The target is a bacterial Mutator family transposase, or possibly one domain of it: MDTTYWGRGFGLMLFKDSLTKENLLKYYVKTETNAKYIEGIEALKSQGFTIRAIVCDGRKGLIQSFGNIPVQMCQFHQTAIIRRYLTKKPKLKAAQELLEVVDLMKQTDRESFEGALKMWIEKWENFLNERTINPETKKSFYTHKRLRSAYRSLKNNLPWLFTWYDYFELNIPNTTNAIDGHFADLKNKLRNHNGLSLERKKRFIDGFLKA

The starting binder is an antibody Fv: VH: EVQLVESGGGLIQPGGSLRLSCVVSGFDFEHSKMSWIRQAPGKGLEWVSVILLSFFISYADSVKGRFTISRDSSQNTLYLQMNSLRAEDTAVYYCARPSPKRPAWGQGTLVTVSS VL: DIQMTQSPSPLSASVGDRVTITCQASQDIDNKLNWYQQKPGKAPKLLIHDTRKLQAGVPSRFSGSGSGTDFTFTISSLQPEDIATYYCQQYESYRQTFGGGTKVEIK

A model of the two together, with the target as the first chain:
């Protein structure tokens, strides 16, 4: 499940079956909310669907909202978060090594990834704890804030980064790439119909999703 | 299909050196955690070494400082360089992908350290 | 390193007997324990992962239980093809240590 936007105030929230490729449910939204994603999952259950697992991005508070249903956080989104903190080609050795761990994520199992992250933090913990003192205010700050944020993001999301591996029999995708590719195709086609009213955009989108 | 083929075992005198090779196929070797595990004659399995990333390398205390694990991803080959060999290093050496759910093992290569 | 203590070693039993092998870890390993079977001249074969989950194609007479530090492997009805040495292995650490092994023989 995921949401895409055309400017502020117009979004499409889509629930897609990863196995059949079928679009199951859509909402037109001003902005995405956790409540609306939860409403969509409950609506699918009321239509007789059995929800075996959910694949979504790392929206704060969303992953924890689904009770006992296995949730896979999109590994592509997690990679993007870390690259935003560290940049694509960092100069710090600690950041370079953390990117080695991140680049491994799609290619490995939970135990190998956890081990790599554990070995990384054991090597770099003292470096991460370095502080800088502002000579004027006498206040201290962590010297490597972005690197600390990258590590915390991986650590906090780890319970949901390998659900596909933990529940191997369910054939869970490790990313939302199929739905994101579907959105990209829709946006390209809609761009050729510039100037549509909101009502006509919705009709175009409805037709695209049924095709 | 997954295949791991060890080679380079043989008879060597104490203090000598030997390099084991493991040629792999059928999986993404570059991104797989790889291990060496050994078994002395009539004895149990002993973990020796693991490699995954440039900084993710570890050794059993019994071989640390004497053995070096490495890989060449372009050749799909795992190596174990064994220096300062001792009689207690006599064993069958297995190359393994030590994944908890989908492990893969070679058939092993015998190293005998004897005068 | 995490020490794995395995018993009994060795073990003799008759066809049809219930066989039980125990494994004790020197520290808490949660459920991160695997059971291997090794036949003479062959590489070890994984039977059970995560304490109790059978690998595909492994007969249902094999089972595992336990958590924390104490683990049990059971063959409910020993068959002639089950003659082998059995090892526990922990994977809580990347230094994945093994138990000493239990050789199972038919009387």
């Amino acid at each position: 499940m995921d949401t895409t936007y055309w400017g502020r105030g117009f979004g499409l929230m889509l629930f897609k079956d990863s196995l059949t490729k079928e679009n199951l449910l859509k909402y037109y939204v001003k902005t995405e909310t956790n409540a609306k994603y939860i409403e969509g999952i409950e609506a699918l259950k009321s239509q007789g669907f059995t929800i075996r697992a959910i694949v979504c991005d790392g929206r704060k508070g969303l992953i924890q909202s689904f009770g006992n249903i296995p949730v896979q956080m999109c590994q592509f989104h997690q990679t993007a978060i870390i690259r935003r903190y560290l940049t694509k080609k960092p100069k710090l050795k600690a950041a370079q090594e953390l990117l080695e761990v991140v680049d491994l994520m799609k290619q490995t199992d939970r135990e190998s990834f956890e081990g790599a992250l554990k070995m990384w933090i054991e090597k770099w913990e003292n470096f991460l704890n370095e502080r800088t003192i502002n000579p004027e205010t006498k206040k201290s700050f962590y010297t490597h804030k972005r690197l600390r944020s990258a590590y915390r993001s991986l650590k906090n999301n780890l319970p949901w980064l390998f659900t596909w591996y933990d529940y191997f029999e369910l054939n869970i995708p490790n990313t939302t790439n199929a739905i994101d590719g579907h959105f990209a195709d829709l946006k390209n086609k809609l761009r050729n119909h510039n100037g549509l009213s909101l009502e006509r955009k919705k009709r175009f989108i409805d037709g695209f999703l049924k095709a | 299909e997954v295949q791991l083929v060890e080679s380079g075992g043989g008879l060597i005198q104490p203090g000598g050196s030997l390099r084991l090779s493991c040629v792999v196929s059928g999986f993404d070797f570059e991104h797989s955690k790889m291990s060496w595990i050994r078994q002395a004659p009539g004895k149990g399995l002993e973990w020796v070494s693991v490699i995954l990333l440039s900084f993710f390398i570890s050794y059993a205390d019994s071989v640390k400082g004497r053995f070096t694990i490495s890989r060449d991803s372009s050749q799909n080959t795992l190596y174990l360089q064994m220096n300062s060999l001792r009689a207690e290093d006599t064993a069958v050496y297995y190359c393994a992908r030590p994944s908890p759910k989908r492990p893969a093992w070679g058939q092993g290569t015998l190293v005998t350290v004897s005068s | 390193d995490i020490q794995m203590t395995q018993s009994p070693s060795p073990l003799s039993a008759s066809v049809g007997d219930r066989v039980t092998i125990t494994c004790q870890a020197s520290q808490d390993i949660d459920n991160k324990l695997n059971w291997y079977q090794q036949k003479p001249g062959k590489a070890p074969k994984l039977l059970i992962h995560d304490t109790r989950k059978l690998q595909a194609g492994v007969p249902s007479r094999f089972s595992g239980s336990g958590s924390g530090t104490d683990f049990t492997f059971t063959i409910s009805s020993l068959q002639p093809e089950d003659i082998a040495t059995y090892y526990c292995q922990q994977y809580e650490s990347y230094r994945q240590t093994f138990g000493g092994g239990t050789k199972v023989e038919i009387k």

The site is largely helical. Target residues Val101, Leu104, Ala116 and Met119 form a nonpolar patch, bordered by acidic residues such as Glu100, Glu111 and Glu122, while a second segment contributes Tyr165 and its neighbours. Binder residues are marked HC (heavy chain) or LC (light chain), and unmarked residues belong to the target. Numbering is sequential along each chain.

All structures and binding effects here are computed predictions rather than measurements. Each candidate is made from the current lead, initially the starting binder, and compared with it.

## Candidate 1

The substitutions are HC L53G, HC F56Y and LC Y94A. HC Leu53 rests against Glu100, Val101 and Leu104, HC Phe56 covers Gly115, Ala116 and Met119, and LC Tyr94 also meets Met119.

The modelled interaction gets much weaker, and no reliable pose emerges. Trimming two side chains while bringing a hydroxyl to the nonpolar patch probably undermines the packing.

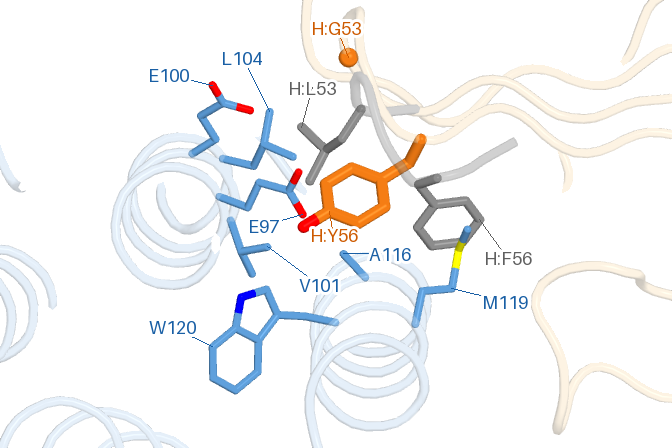
HC F56Y and L53G near Val101, Leu104 and Met119, with old side chains gray, new ones orange and target residues blue. The close-ups each come from a single predicted structure, whose polar contacts are dashed; the text follows the consensus of the predictions, so the two can differ.

## Candidate 2

HC F55T and F56Y accompany LC Y91F. HC Phe55 spans Glu97, Glu100, Val101, Met119 and Trp120, beside HC Phe56 on the nonpolar patch. LC Tyr91 lies against Glu111.

Again the modelled interaction is far weaker, and the binder cannot be placed with confidence. HC Tyr56 is common to both candidates, which casts suspicion on its hydroxyl without isolating it.

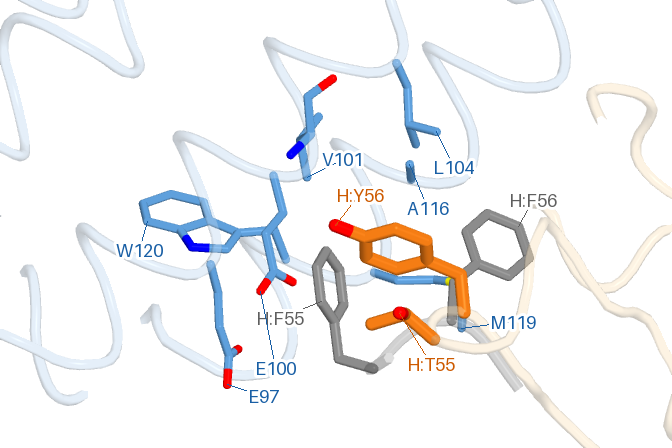
HC F56Y and F55T with Glu97, Val101, Met119 and Trp120.

## Candidate 3

This candidate carries HC K33M, F56L and K101R. HC Lys33 grazes Glu111 and Ser112, HC Phe56 covers Gly115, Ala116 and Met119, and HC Lys101 leans on Tyr165.

The modelled interaction gets stronger, making this the current lead. HC Met33 fits against Ser112 and Gly115, HC Leu56 contacts Ala116, Met119 and Trp120, and HC Arg101 forms salt bridges with Glu111 and Asp166. HC His31 gains hydrogen bonds to Gln107 and Thr108, while HC Ser54 loses its bonds to Glu100. Better nonpolar fit and charge pairing may both contribute.

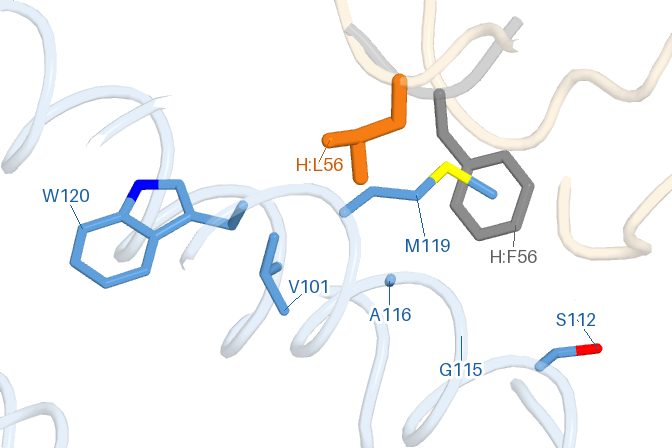
HC F56L beside Gly115, Ala116, Met119 and Trp120.

## Candidate 4

The substitutions are HC D28P, I57L, S99T and R101H. HC Arg101 pairs with Glu111 and Asp166. The others make only glancing contacts: HC Asp28 with Gln107, HC Ile57 with Met119, and HC Ser99 with Asp109 and Tyr165.

The modelled interaction is about unchanged, so the lead stays. HC His101 hydrogen-bonds to Glu111 and lies against Tyr165, perhaps offsetting the lost salt bridges.

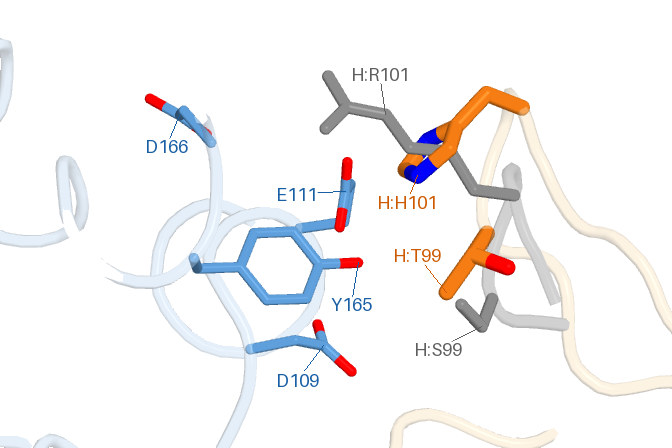
HC R101H and S99T with Asp109, Glu111, Tyr165 and Asp166.

## Candidate 5

HC H31T, L52N, F55A and S99M come together. HC His31 engages Leu104, Gln107 and Thr108, and HC Leu52 contacts Leu104, Ser112 and Ala116. HC Phe55 lies along Glu97 and Glu100, while HC Ser99 skims Asp109 and Tyr165.

A much weaker modelled interaction results. HC Thr31 keeps similar partners, but HC Asn52 leaves Leu104 and bonds to the Ser112 backbone, and HC Ala55 trades its packing for a backbone bond to Lys123. The new hydrogen bonds apparently cannot repay the lost packing.

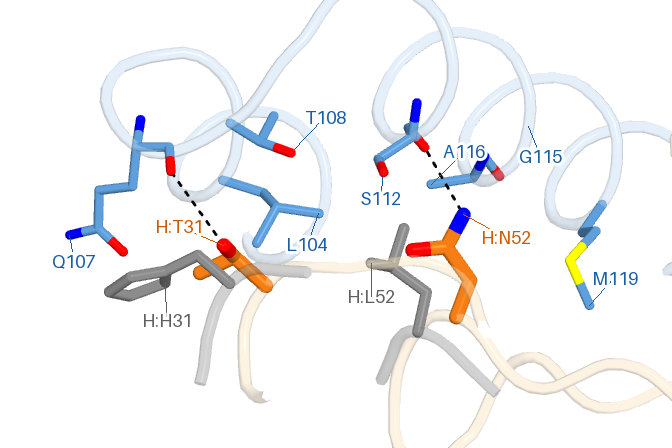
HC H31T and L52N near Leu104, Gln107, Thr108 and Ser112.

## Candidate 6

HC F55M, L56H and P100E join LC Y94F. HC Phe55 contacts Glu97 and Glu100, HC Leu56 meets Ala116, Met119 and Trp120, and HC Pro100 touches Glu111. LC Tyr94 lies along Lys118 and Met119 and hydrogen-bonds to Glu122.

The modelled interaction weakens greatly, and the pose shifts. HC Met55 moves to Ala116, HC His56 retains only Met119, and LC Phe94 lacks the bond to Glu122. HC Glu100 makes a backbone bond to Glu111 but brings negative charge to an acidic region. Any of these changes could be costly.

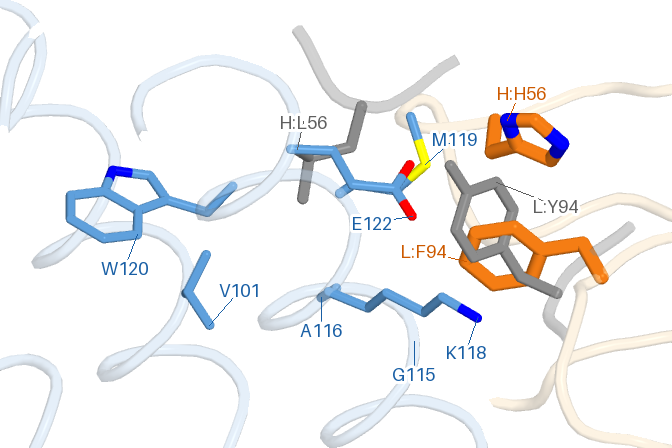
LC Y94F and HC L56H with Ala116, Met119 and Glu122.

## Candidate 7

The substitutions are HC S32Y, P98L and P100T, with LC K32R. HC Ser32 and HC Pro98 have no persistent target contact, HC Pro100 touches Glu111, and LC Lys32 sits near the similarly charged Lys118.

Here the modelled interaction strengthens, and the candidate becomes the current lead. HC Thr100 hydrogen-bonds to Glu111 and Tyr165 through both backbone and side chain, whereas proline has neither an amide hydrogen nor a hydroxyl to offer. HC Tyr32 covers Thr108 and Asp109, and LC Arg32 pairs with Glu114, although it approaches Arg110. HC Leu98 stays off the target. The added polar network is a plausible source of the gain.

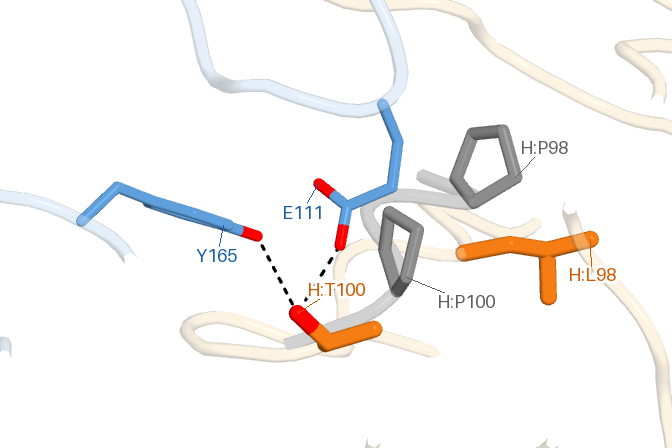
HC P100T and P98L with Glu111 and Tyr165, the old binder laid onto the new pose.

## Candidate 8

HC L56K and S58I accompany LC E92D and S93E. HC Leu56 sits on Ala116 and Met119. HC Ser58 brushes Met119, and LC Glu92 and LC Ser93 just reach Lys118.

The modelled interaction gets weaker. HC Lys56 loses Ala116 and approaches Lys123, LC Glu93 lies near Glu122, and HC Leu53 and HC Phe55 lose some packing. Repulsion between like charges probably adds to the looser fit.

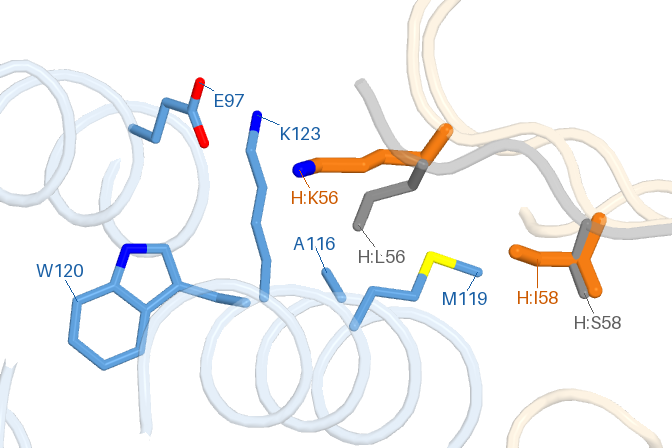
HC L56K and S58I near Ala116, Met119 and Lys123.

## Candidate 9

This candidate carries HC L53E, F55V and T100N. HC Leu53 and HC Phe55 together cover Glu97, Glu100, Val101 and Leu104, while HC Thr100 bonds to Glu111 and Tyr165.

Little changes in the strength of the modelled interaction, and the lead is retained. HC Asn100 preserves most of the hydrogen bonding. HC Glu53 and HC Val55 rest only on Leu104, and the contacts do not explain why this smaller footprint is tolerated.

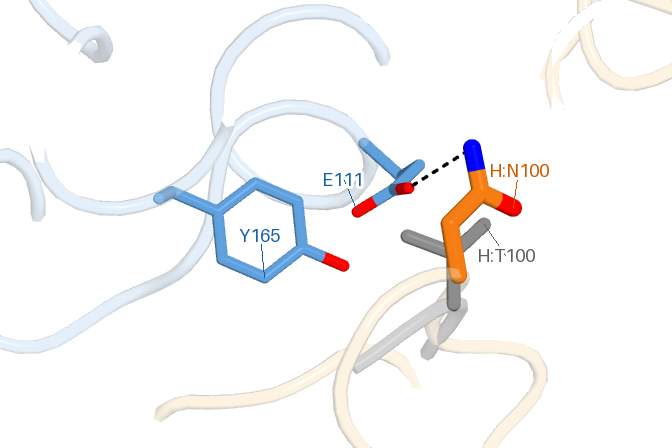
HC T100N beside Glu111 and Tyr165.

## Candidate 10

HC L52R and I57T are combined with LC D50P. HC Leu52 contacts Leu104 and Ser112, HC Ile57 grazes Met119, and LC Asp50 forms a salt bridge with Arg110.

The modelled interaction becomes far weaker, with no dependable pose. Arginine may be too long and polar for HC position 52, and proline cannot keep the salt bridge.

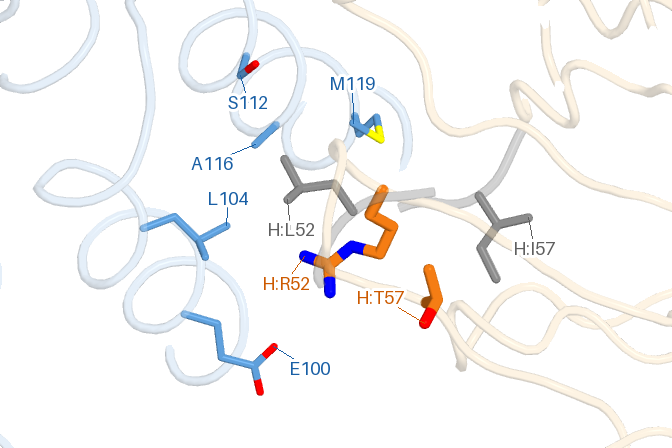
HC L52R and I57T with Leu104, Ser112 and Met119.

## Candidate 11

The substitutions are HC D28I, S54A and S58D. HC Asp28 has no lasting contact, while HC Ser54 skims Glu100 and HC Ser58 skims Met119.

The modelled interaction holds roughly steady, and the lead stays. Of the new residues, only HC Asp58 even brushes the target, at Met119, suggesting that these positions are peripheral.

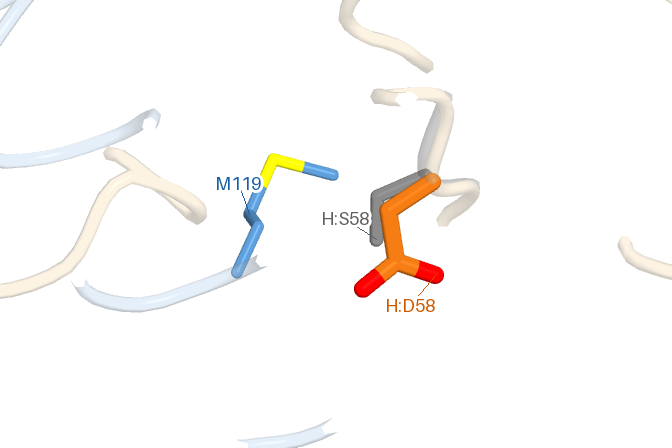
HC S58D beside Met119.

## Candidate 12

HC Y32H and L52I come with LC Y94W. HC Tyr32 covers Thr108 and Asp109, and HC Leu52 meets Leu104 and Ser112. LC Tyr94 lies along Gly115, Lys118 and Met119 and bonds to Glu122.

The result is a comparable modelled interaction, with no change of lead. HC His32 makes only light contact, HC Ile52 shifts to Gly115, Ala116 and Met119, and LC Trp94 retains most of the packing. Its larger ring may compensate for the missing hydrogen bond.

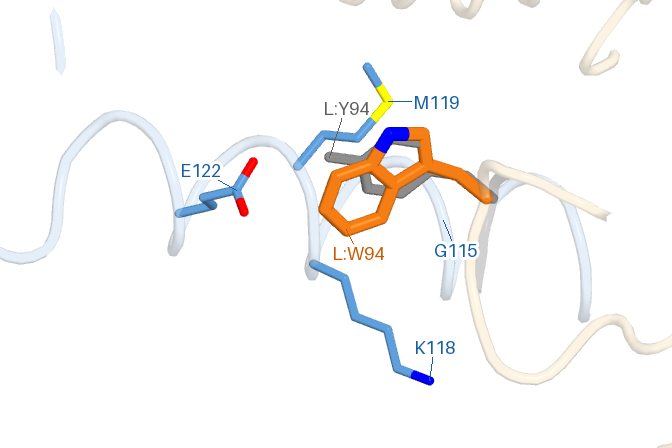
LC Y94W with Gly115, Lys118, Met119 and Glu122.

## Candidate 13

HC L53R, I57V and R102Q join LC Y94T. HC Leu53 contacts Glu100, Val101 and Leu104, and LC Tyr94 stretches from Gly115 to Glu122. HC Ile57 grazes Met119, and HC Arg102 just reaches Trp164 and Phe168.

The modelled interaction weakens, even though HC Arg53 gains a salt bridge with Glu100. LC Thr94 no longer reaches Lys118 or Glu122, and HC Thr100 loses its backbone bonds. These losses seem to outweigh the new charge pair.

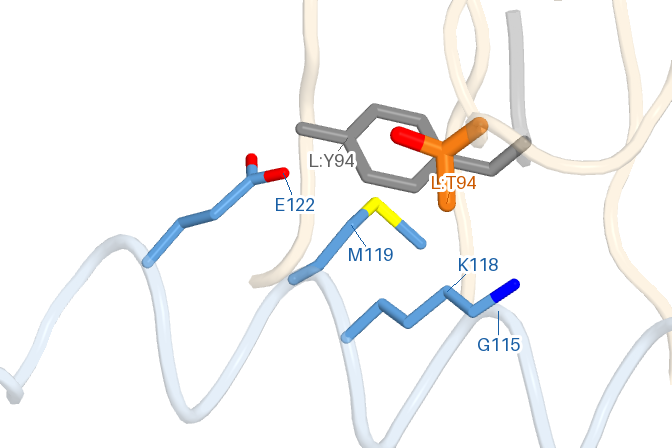
LC Y94T near Gly115, Lys118, Met119 and Glu122.

## Candidate 14

The substitutions are HC L52D, L53F and R101K, with LC Y94R. Both HC leucines contact Leu104, and LC Tyr94 bonds to Glu122. HC Arg101 engages Tyr165, Asp166 and Phe168 and pairs with Glu169.

The modelled interaction is much weaker, leaving no trustworthy pose to inspect. A carboxylate at the nonpolar patch is one likely cause, though the other substitutions may share responsibility.

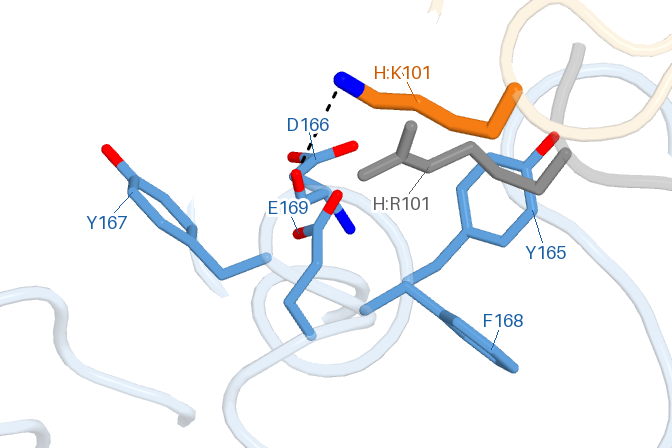
HC R101K with Tyr165, Asp166, Phe168 and Glu169.

## Candidate 15

This candidate carries HC Y32E, L52I, T100N and R102I. HC Tyr32 covers Thr108 and Asp109, HC Leu52 meets Leu104 and Ser112, HC Thr100 bonds to Glu111 and Tyr165, and HC Arg102 skims Trp164 and Phe168.

The modelled interaction remains about the same, and the lead stands. HC Ile52 again finds Gly115, Ala116 and Met119, HC Asn100 keeps a bond to Glu111, and HC Ile102 makes no lasting contact. HC Glu32 sits near the like-charged Asp109, and the contacts leave the absence of a penalty unexplained.

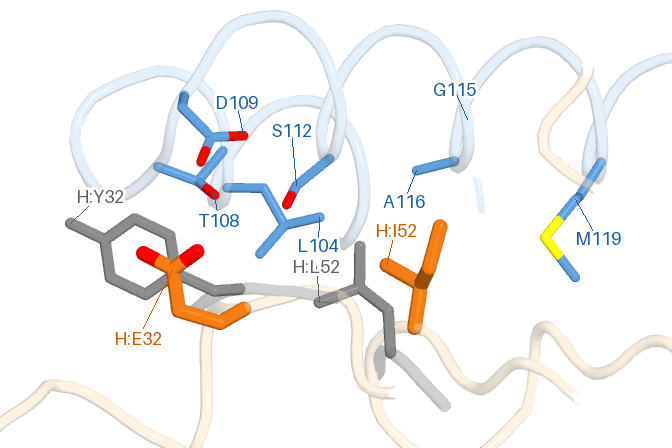
HC L52I and Y32E near Leu104, Asp109, Ala116 and Met119.

## The resulting design

Candidate 7 is the best overall, carrying HC S32Y, K33M, F56L, P98L, P100T and K101R, plus LC K32R. Its modelled interaction is much stronger than the starting binder's, and its interface is predicted with moderate confidence.

Its sequence is: VH: EVQLVESGGGLIQPGGSLRLSCVVSGFDFEHYMMSWIRQAPGKGLEWVSVILLSFLISYADSVKGRFTISRDSSQNTLYLQMNSLRAEDTAVYYCARLSTRRPAWGQGTLVTVSS VL: DIQMTQSPSPLSASVGDRVTITCQASQDIDNRLNWYQQKPGKAPKLLIHDTRKLQAGVPSRFSGSGSGTDFTFTISSLQPEDIATYYCQQYESYRQTFGGGTKVEIK

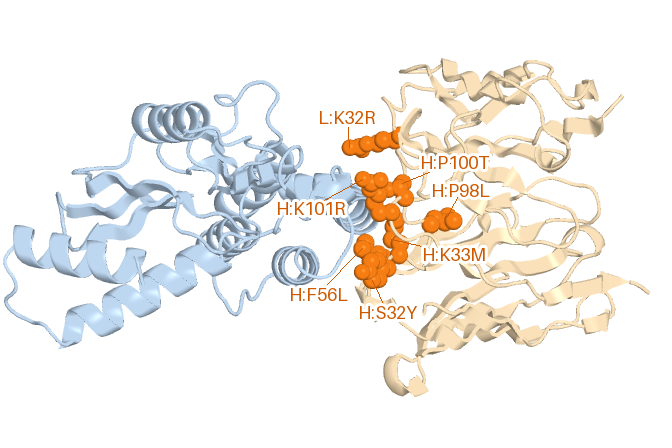
The final complex, with the target pale blue, the binder pale orange and side chains that differ from the start as orange spheres.

## What the target favors

Because substitutions always come in groups, preferences at single positions are inferences. On the nonpolar patch, the predictions favor aliphatic side chains: leucine or isoleucine at HC 52 and leucine at HC 56, with HC Met33 nearby on Ser112. HC Leu53 and HC Phe55 extend this packing, although glutamate and valine, respectively, are tolerated together. LC 94 suits tyrosine or tryptophan, large enough to reach Lys118 and Glu122.

Around Glu111 and Tyr165, the predictions favor hydrogen bonding from threonine or asparagine at HC 100 and arginine at HC 101, where histidine also appears acceptable. HC His31 holds the loop at Gln107 and Thr108, while LC Arg32 and LC Asp50 complement Glu114 and Arg110.

The predictions argue against polar or charged side chains at HC 52 and HC 56, including tyrosine at the latter, and against small residues at LC 94. A new hydrogen bond or salt bridge is not expected to make up for disrupted packing at these positions.